The binder covers a mostly helical face of a BolA-like protein from unclassified Gammaproteobacteria, along with a neighbouring loop. It is an antibody Fv, with its heavy and light chains each numbered sequentially. All structures and changes in binding here come from prediction, not measurement.

Target sequence: MSQPASNEEAKALLEQALPNAEITVNGDGYKYEAIVVSEEFEGMNTLQRHKTVYAALGELITGGALHALSIKAKTPEEVA

Starting antibody: VH: QVQLQQSGPELVKPGASVKMSCKASGYTFPVHAIGWVKQRTGQGLEWIGEILAYEDLIYYNEKFKDKATLTADKSSNTAYMQLSSLTSEDSAVYFCAREAKRPGWGIKYWGQGTTVTVSS VL: DIELTQSPASLSASVGETVTITCRASGNINSRLAWYQQKQGKSPQLLVYKASNLADGVPSRFSGSGSGTQYSLKINSLQPEDFGSYYCQHEDGESGYTFGGGTKLEIK

Here is the predicted structure of the unmutated complex.
Amino acid sequence: MSQPASNEEAKALLEQALPNAEITVNGDGYKYEAIVVSEEFEGMNTLQRHKTVYAALGELITGGALHALSIKAKTPEEVA
Amino acid sequence: QVQLQQSGPELVKPGASVKMSCKASGYTFPVHAIGWVKQRTGQGLEWIGEILAYEDLIYYNEKFKDKATLTADKSSNTAYMQLSSLTSEDSAVYFCAREAKRPGWGIKYWGQGTTVTVSS
Amino acid sequence: DIELTQSPASLSASVGETVTITCRASGNINSRLAWYQQKQGKSPQLLVYKASNLADGVPSRFSGSGSGTQYSLKINSLQPEDFGSYYCQHEDGESGYTFGGGTKLEIK
Repeated sequence: MSQPASNEEAKALLEQALPNAEITVNGDGYKYEAIVVSEEFEGMNTLQRHKTVYAALGELITGGALHALSIKAKTPEEVA
Repeated sequence: QVQLQQSGPELVKPGASVKMSCKASGYTFPVHAIGWVKQRTGQGLEWIGEILAYEDLIYYNEKFKDKATLTADKSSNTAYMQLSSLTSEDSAVYFCAREAKRPGWGIKYWGQGTTVTVSS
Repeated sequence: DIELTQSPASLSASVGETVTITCRASGNINSRLAWYQQKQGKSPQLLVYKASNLADGVPSRFSGSGSGTQYSLKINSLQPEDFGSYYCQHEDGESGYTFGGGTKLEIK
């Protein structure tokens, strides 16, 4: 069960949960970074943004396929 | 199916502490935050805070930051809340709760509540 | 911080009547508002999220509306199981969850 997650697998789950977001997943099978740019994050604090990302990834995180994840969750304005 | 099962009622003395539990099942516990809500008899709902177990990321309502301590045990899928320095104002039902999907989608899953009675 | 003011605080109505409960926010909350029903001795149950979206399993006689600072929950053709307390709720990054003071709906 602990096969490393592919970057495309993680990206697909995030796209399903946040269909209008710009998503980049960088990972080598051991450490991963998710960069998620979405207007949905407007008015959210860090916990709320991280909840959103983790909810989309679900069992990928807890099953060990995707671990050591760092999250950059921003609005389009924050990255402009 | 998502379930949140809370520990039983507590009768405690003023000045003591109490720790209650919220055992989660039917979902990937560490990646969904557990929130806590207070309700005094005949009164409304007050949000206490929430914990995201995967990162131990915790947010407290300022009113409760010196009263409540939130922790979680990922191995048992259980969230805990400890209330300290109890007074009669702490006598209430305490619910644990989880959002339906993510922020803005409503709080769909609620535990059955833990009744705390502080006797003086 | 956002405050939510519900009105009325209590309401008496008969089975079959239509009632409306209101929730006013102290600032614009952009439809980020939910409604809950709570029967005495029970946990709250989600009725509406994002101001107007009906939660799964909630009868269509319930509806939410509003925008900006003014929101309403309407219950058409009241049934015996609809009596209880109703709460509005808002969430944002500064306040976390804010609940309205509640509306108790009683049998006339």

At the outset, heavy E50, heavy E99 and light E91 form salt bridges with target K51. Heavy CDR2 lies over target L47, H50 and Y54, while light CDR3 meets target G43, N45 and Q48. Each design is compared with the parent, the best sequence up to that point.

## Heavy 58 and 59

What comes of I to G at position 58 and Y to N at position 59, both in heavy CDR2? The design is inferior by the score. Heavy Y59 rests against target L47, which the smaller, polar N only grazes. Position 58 has little contact either way, though glycine may loosen the loop. The starting antibody remains the parent.

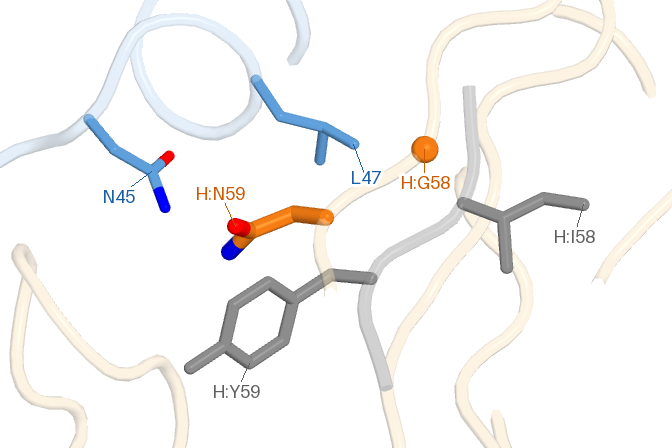
Heavy Y to N at position 59 and I to G at position 58, with old side chains gray, new ones orange, and target N45 and L47 blue. Throughout, dashed lines are the polar contacts of just the one model drawn; the text follows the consensus of the predictions, so the two can differ.

## Heavy 59

What about Y to L at heavy position 59 alone? By the score, this is inferior to the parent. Leucine is hydrophobic, yet it too scarcely reaches target L47, suggesting that the ring's size and shape matter.

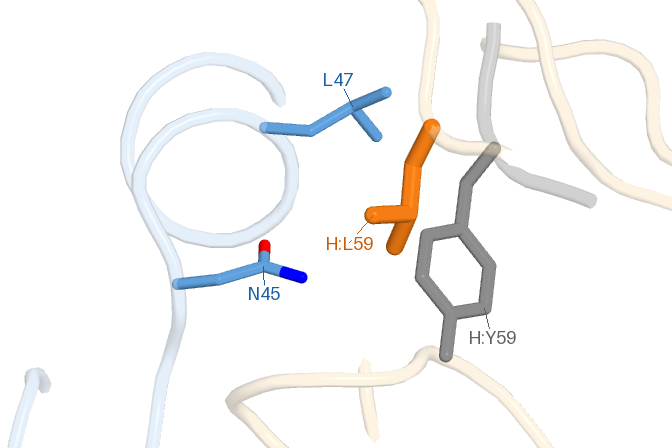
Heavy Y to L at position 59, with target N45 and L47.

## Heavy 31 and light 91

How do V to T at heavy position 31 and E to H at light position 91 fare? They are inferior by the score. The more polar threonine gives up valine's packing against target Y54 and I61. Histidine keeps a hydrogen bond to target Q48 but loses the salt bridge to K51. Either loss could be responsible.

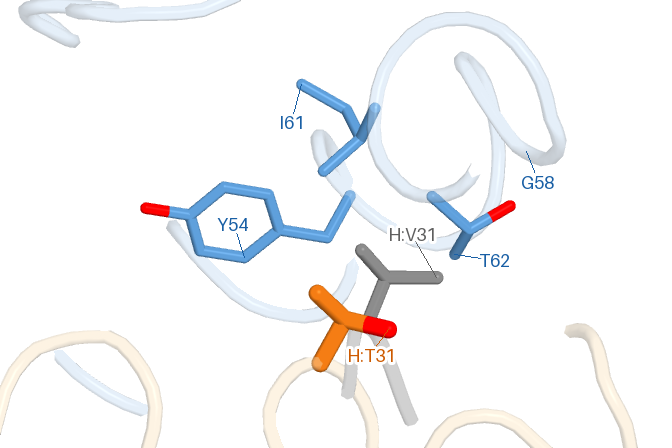
Heavy V to T at position 31, with target Y54, I61 and T62.

## Heavy 55

What does E to D at heavy position 55 do? The design is superior by the score and becomes the parent. Both acids hydrogen-bond to target H50 and Y54, and heavy L57 now also touches target H50. The shorter side chain may let the loop settle closer while keeping those bonds.

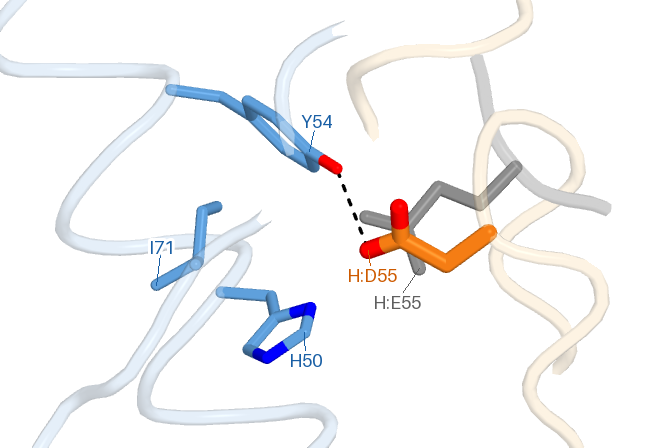
Heavy E to D at position 55, with target H50 and Y54.

## Heavy 50 and light 93

And E to D at heavy position 50, with G to Q at light position 93? This pair proves inferior by the score. Heavy D50, apparently too short, loses the salt bridge to target K51. Light Q93 touches target M44 and has a backbone hydrogen bond with N45, but lacks glycine's bonds to G43 and Q48.

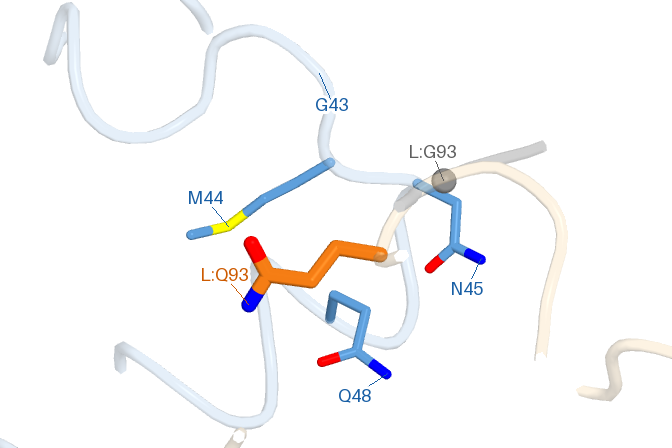
Light G to Q at position 93, with target G43, M44, N45 and Q48.

## Heavy 31 and light 93

What follows from V to A at heavy position 31 and G to I at light position 93? The result is far inferior by the score. Alanine hardly reaches target Y54 and I61. Isoleucine meets target M44, but glycine's backbone hydrogen bonds disappear, as does the one from light D92 to target Q48. A branched side chain may keep this loop from lying close.

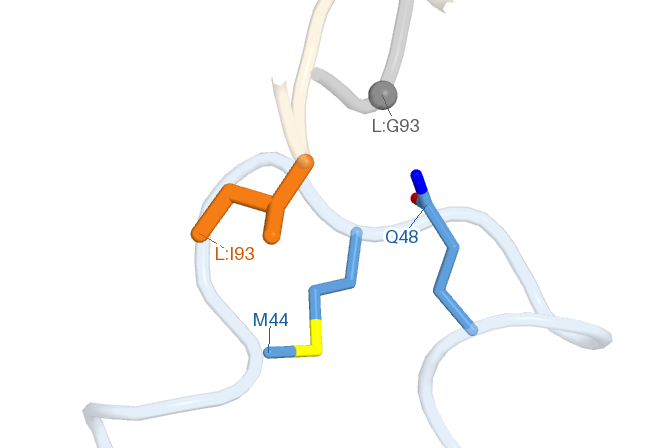
Light G to I at position 93, with target M44 and Q48 and the old binder overlaid on the new pose.

## Heavy 33 and 54

How does the heavy chain take A to V at position 33 with Y to F at position 54? By the score, the design is far inferior. Phenylalanine keeps the ring contacts but lacks the hydrogen bonds that the parent's tyrosine makes to the backbone of target A68 and L69. Valine adds bulk beside target L47 and K51, and heavy E50 loses its salt bridge, possibly through crowding.

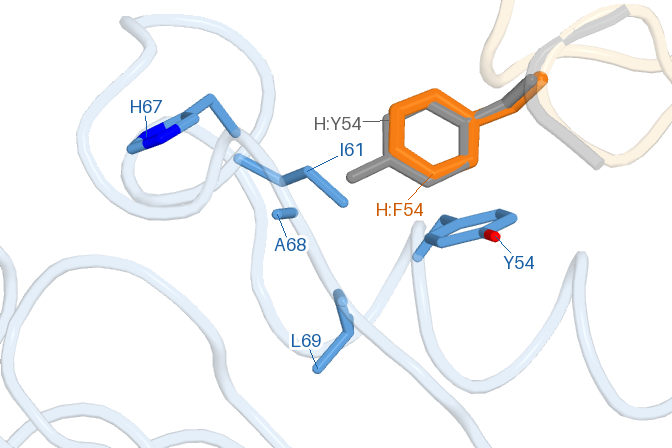
Heavy Y to F at position 54, with target Y54, I61, A68 and L69.

## Heavy 54

What happens with Y to M at heavy position 54? This substitution is superior by the score and is carried forward. Methionine still lies against target Y54 but gives up I61 and the backbone hydrogen bonds, so the contacts do not explain the gain. Those bonds seem dispensable, which casts suspicion on heavy V33 in the previous design.

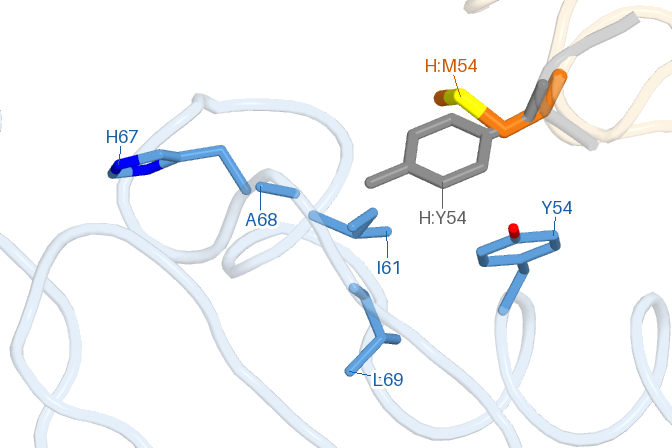
Heavy Y to M at position 54, with target Y54, I61, A68 and L69.

## Heavy 101

Where does K to F at position 101, in heavy CDR3, lead? It gives a design inferior by the score. Lysine only brushes target A55, whereas phenylalanine presses against A55 and K51, and its backbone bonds to T52. However, heavy E50 loses its salt bridge and heavy P103 its contact with target K51, which may outweigh the gains.

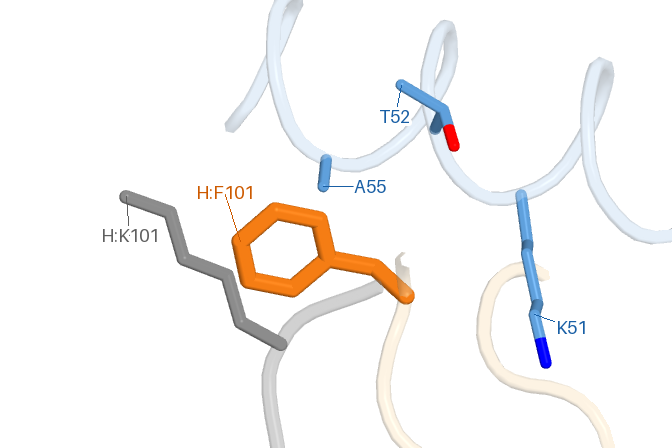
Heavy K to F at position 101, with target K51, T52 and A55 and the old binder overlaid on the new pose.

## Heavy 101 and light 94

What if K to F at heavy position 101 comes with E to S at light position 94? Together they are far inferior by the score. The ring again meets target A55, while target K51 loses its contacts with heavy A33, E50 and L52. Light position 94 has no lasting target contact before or after.

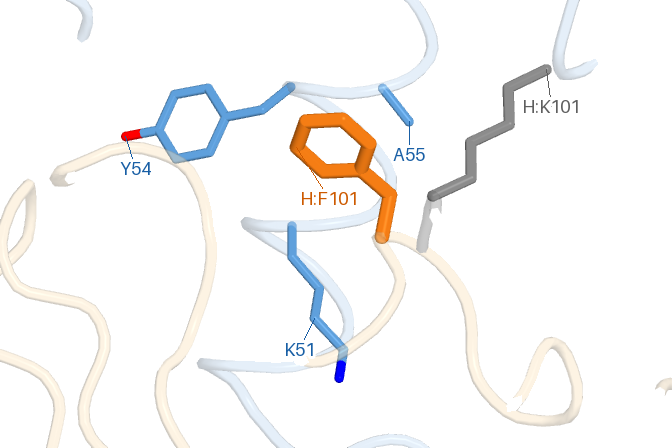
Heavy K to F at position 101, with target K51, Y54 and A55 and the old binder overlaid on the new pose.

## Light 94

What does E to S at light position 94 do by itself? The design is level with the parent by the score and is not kept. Neither residue holds a contact with the target. The previous drop therefore seems to involve heavy F101, though the contacts do not clearly show why the pair does worse than F101 alone.

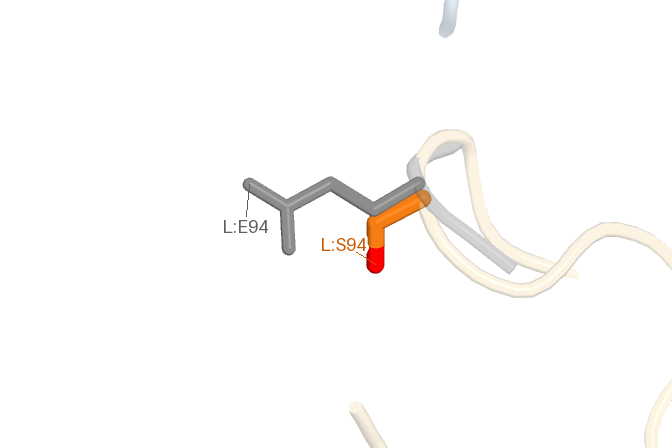
Light E to S at position 94, with no target residue near enough to draw.

## Heavy 101 and light 97

How does K to F at heavy position 101 fare beside Y to W at light position 97? The pair is superior by the score, and both enter the parent. Phenylalanine rests on target A55, this time with the K51 salt bridges intact. Light Y97 skims target K51, and W97 makes no persistent target contact. Since F101 alone is inferior, tryptophan probably helps indirectly, perhaps by supporting the loops, though it is never tested alone.

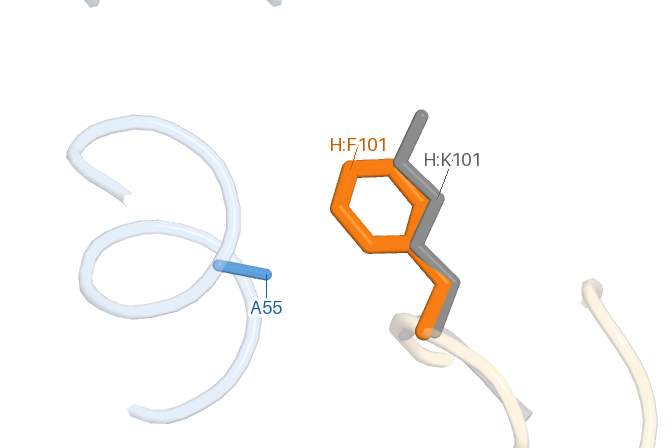
Heavy K to F at position 101, with target A55.

## Heavy 50

What is the effect of E to Y at heavy position 50? By the score, it is far inferior. Tyrosine keeps the contact with target L47 and hydrogen-bonds to N45 and Q48, but cannot form a salt bridge with K51. Light E91 loses its bridge too. The new hydrogen bonds appear a poor trade for paired charges.

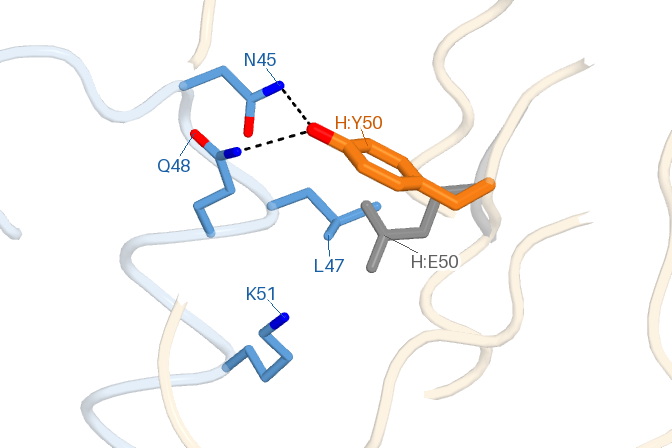
Heavy E to Y at position 50, with target N45, L47, Q48 and K51.

## Heavy 99 and light 93

What about E to T at heavy position 99 with G to S at light position 93? This design ranks as far inferior by the score. Threonine offers target K51 only a hydrogen bond in place of a salt bridge. Serine keeps the backbone bond to target G43 but loses those to N45 and Q48. Both changes may contribute.

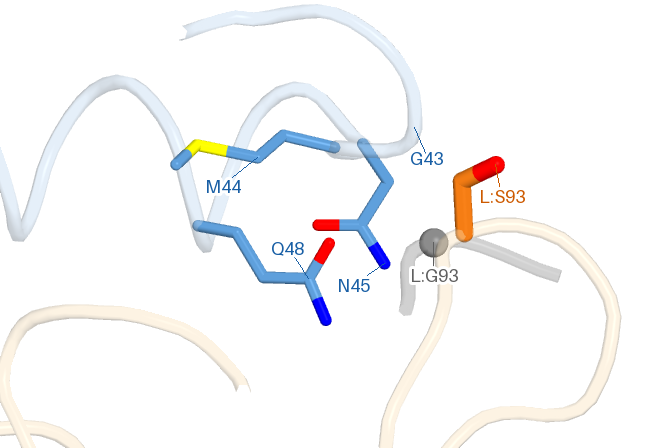
Light G to S at position 93, with target G43, M44, N45 and Q48.

## Heavy 102 and light 92

How do R to K at heavy position 102 and D to N at light position 92 compare? They are about even with the parent by the score, and the parent stays. Like arginine, lysine forms a salt bridge with target E40 and bonds to the A17 backbone. Light 92 binds target Q48 through its own backbone, which asparagine preserves.

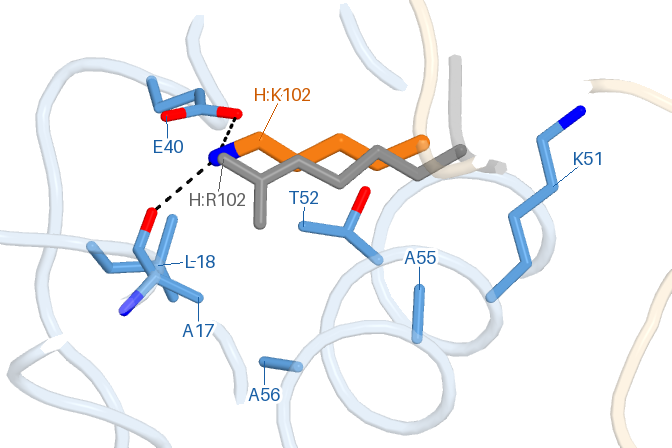
Heavy R to K at position 102, with target A17, E40 and T52.

## Heavy 58 and light 93

What results from I to L at heavy position 58 and G to N at light position 93? The combination is inferior by the score. Heavy 58 stays at the fringe of target L47. Asparagine nestles against target G43, M44 and N45 but loses the backbone bonds to N45 and Q48, making it the likelier cause.

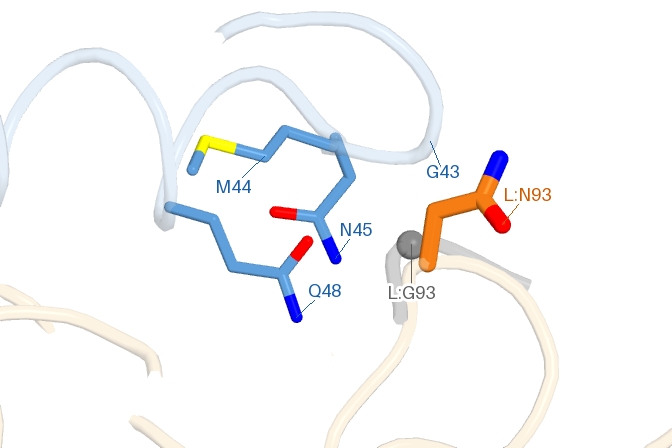
Light G to N at position 93, with target G43, M44, N45 and Q48.

## Heavy 99 and 101

What do E to I at position 99 and F to L at position 101 do to the heavy chain? They leave it far inferior by the score. Leucine keeps the contact with target A55, but isoleucine only grazes K51, and heavy R102 loses its bond to target A17. The missing salt bridge is the most plausible culprit.

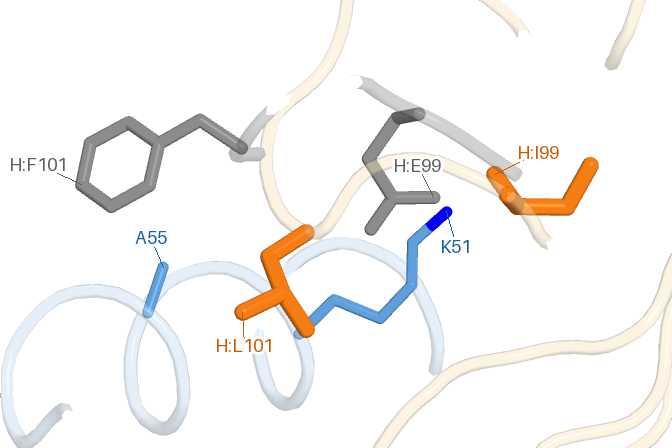
Heavy E to I at position 99 and F to L at position 101, with target K51 and A55.

## Heavy 99 and light 92

And E to Y at heavy position 99, with D to N at light position 92? By the score, this is far inferior to the parent. Tyrosine loses the salt bridge and makes little contact with target K51. Light N92 keeps its backbone bond to target Q48 and was tolerated in an earlier pairing, which points to heavy 99.

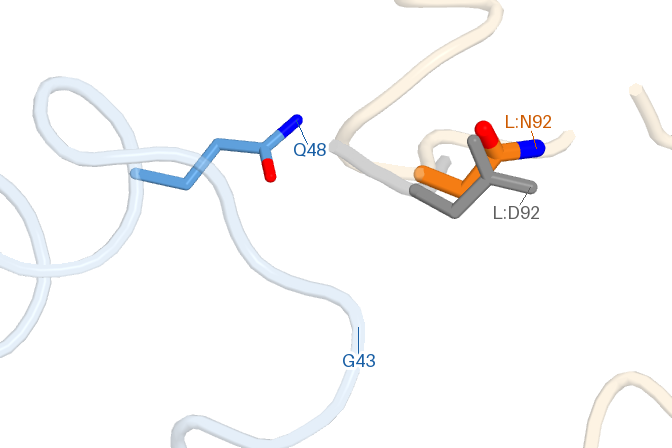
Light D to N at position 92, with target G43 and Q48.

## The resulting antibody

The best design carries heavy Y to M at position 54, E to D at position 55 and K to F at position 101, plus light Y to W at position 97. It is far superior to the start by the score, and its interface is predicted with confidence.

Final antibody: VH: QVQLQQSGPELVKPGASVKMSCKASGYTFPVHAIGWVKQRTGQGLEWIGEILAMDDLIYYNEKFKDKATLTADKSSNTAYMQLSSLTSEDSAVYFCAREAFRPGWGIKYWGQGTTVTVSS VL: DIELTQSPASLSASVGETVTITCRASGNINSRLAWYQQKQGKSPQLLVYKASNLADGVPSRFSGSGSGTQYSLKINSLQPEDFGSYYCQHEDGESGWTFGGGTKLEIK

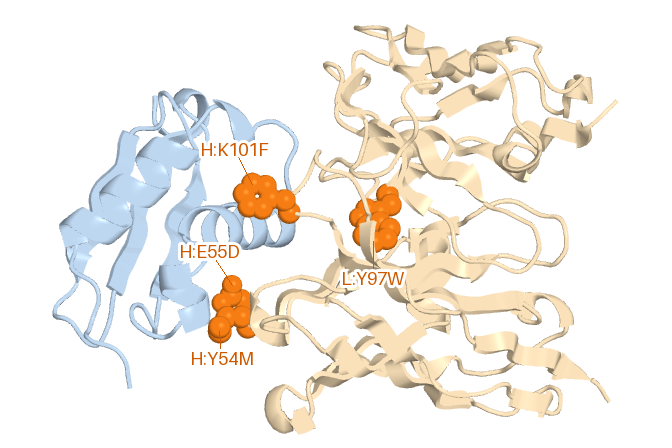
The whole final complex, with the target pale blue, the binder pale orange and the side chains that differ from the start as orange spheres.

The predictions favor surrounding target K51 with glutamates at heavy 50, heavy 99 and light 91. Every design that replaces one is inferior, although only heavy 50 is changed alone. They also favor glycine at light 93, whose backbone bonds to target G43, N45 and Q48, and a positive side chain at heavy 102 facing target E40.

Around this polar core, the modelled preferences are tyrosine at heavy 59 against target L47, aspartate at heavy 55 for target H50 and Y54, and methionine at heavy 54 beside target Y54. Valine at heavy 31 and alanine at heavy 33 seem worth keeping. Phenylalanine at heavy 101, over target A55, is favored only alongside light W97. The predictions argue against adding a side chain at light 93, shrinking heavy 59, or gaining new contacts at the cost of a salt bridge to target K51.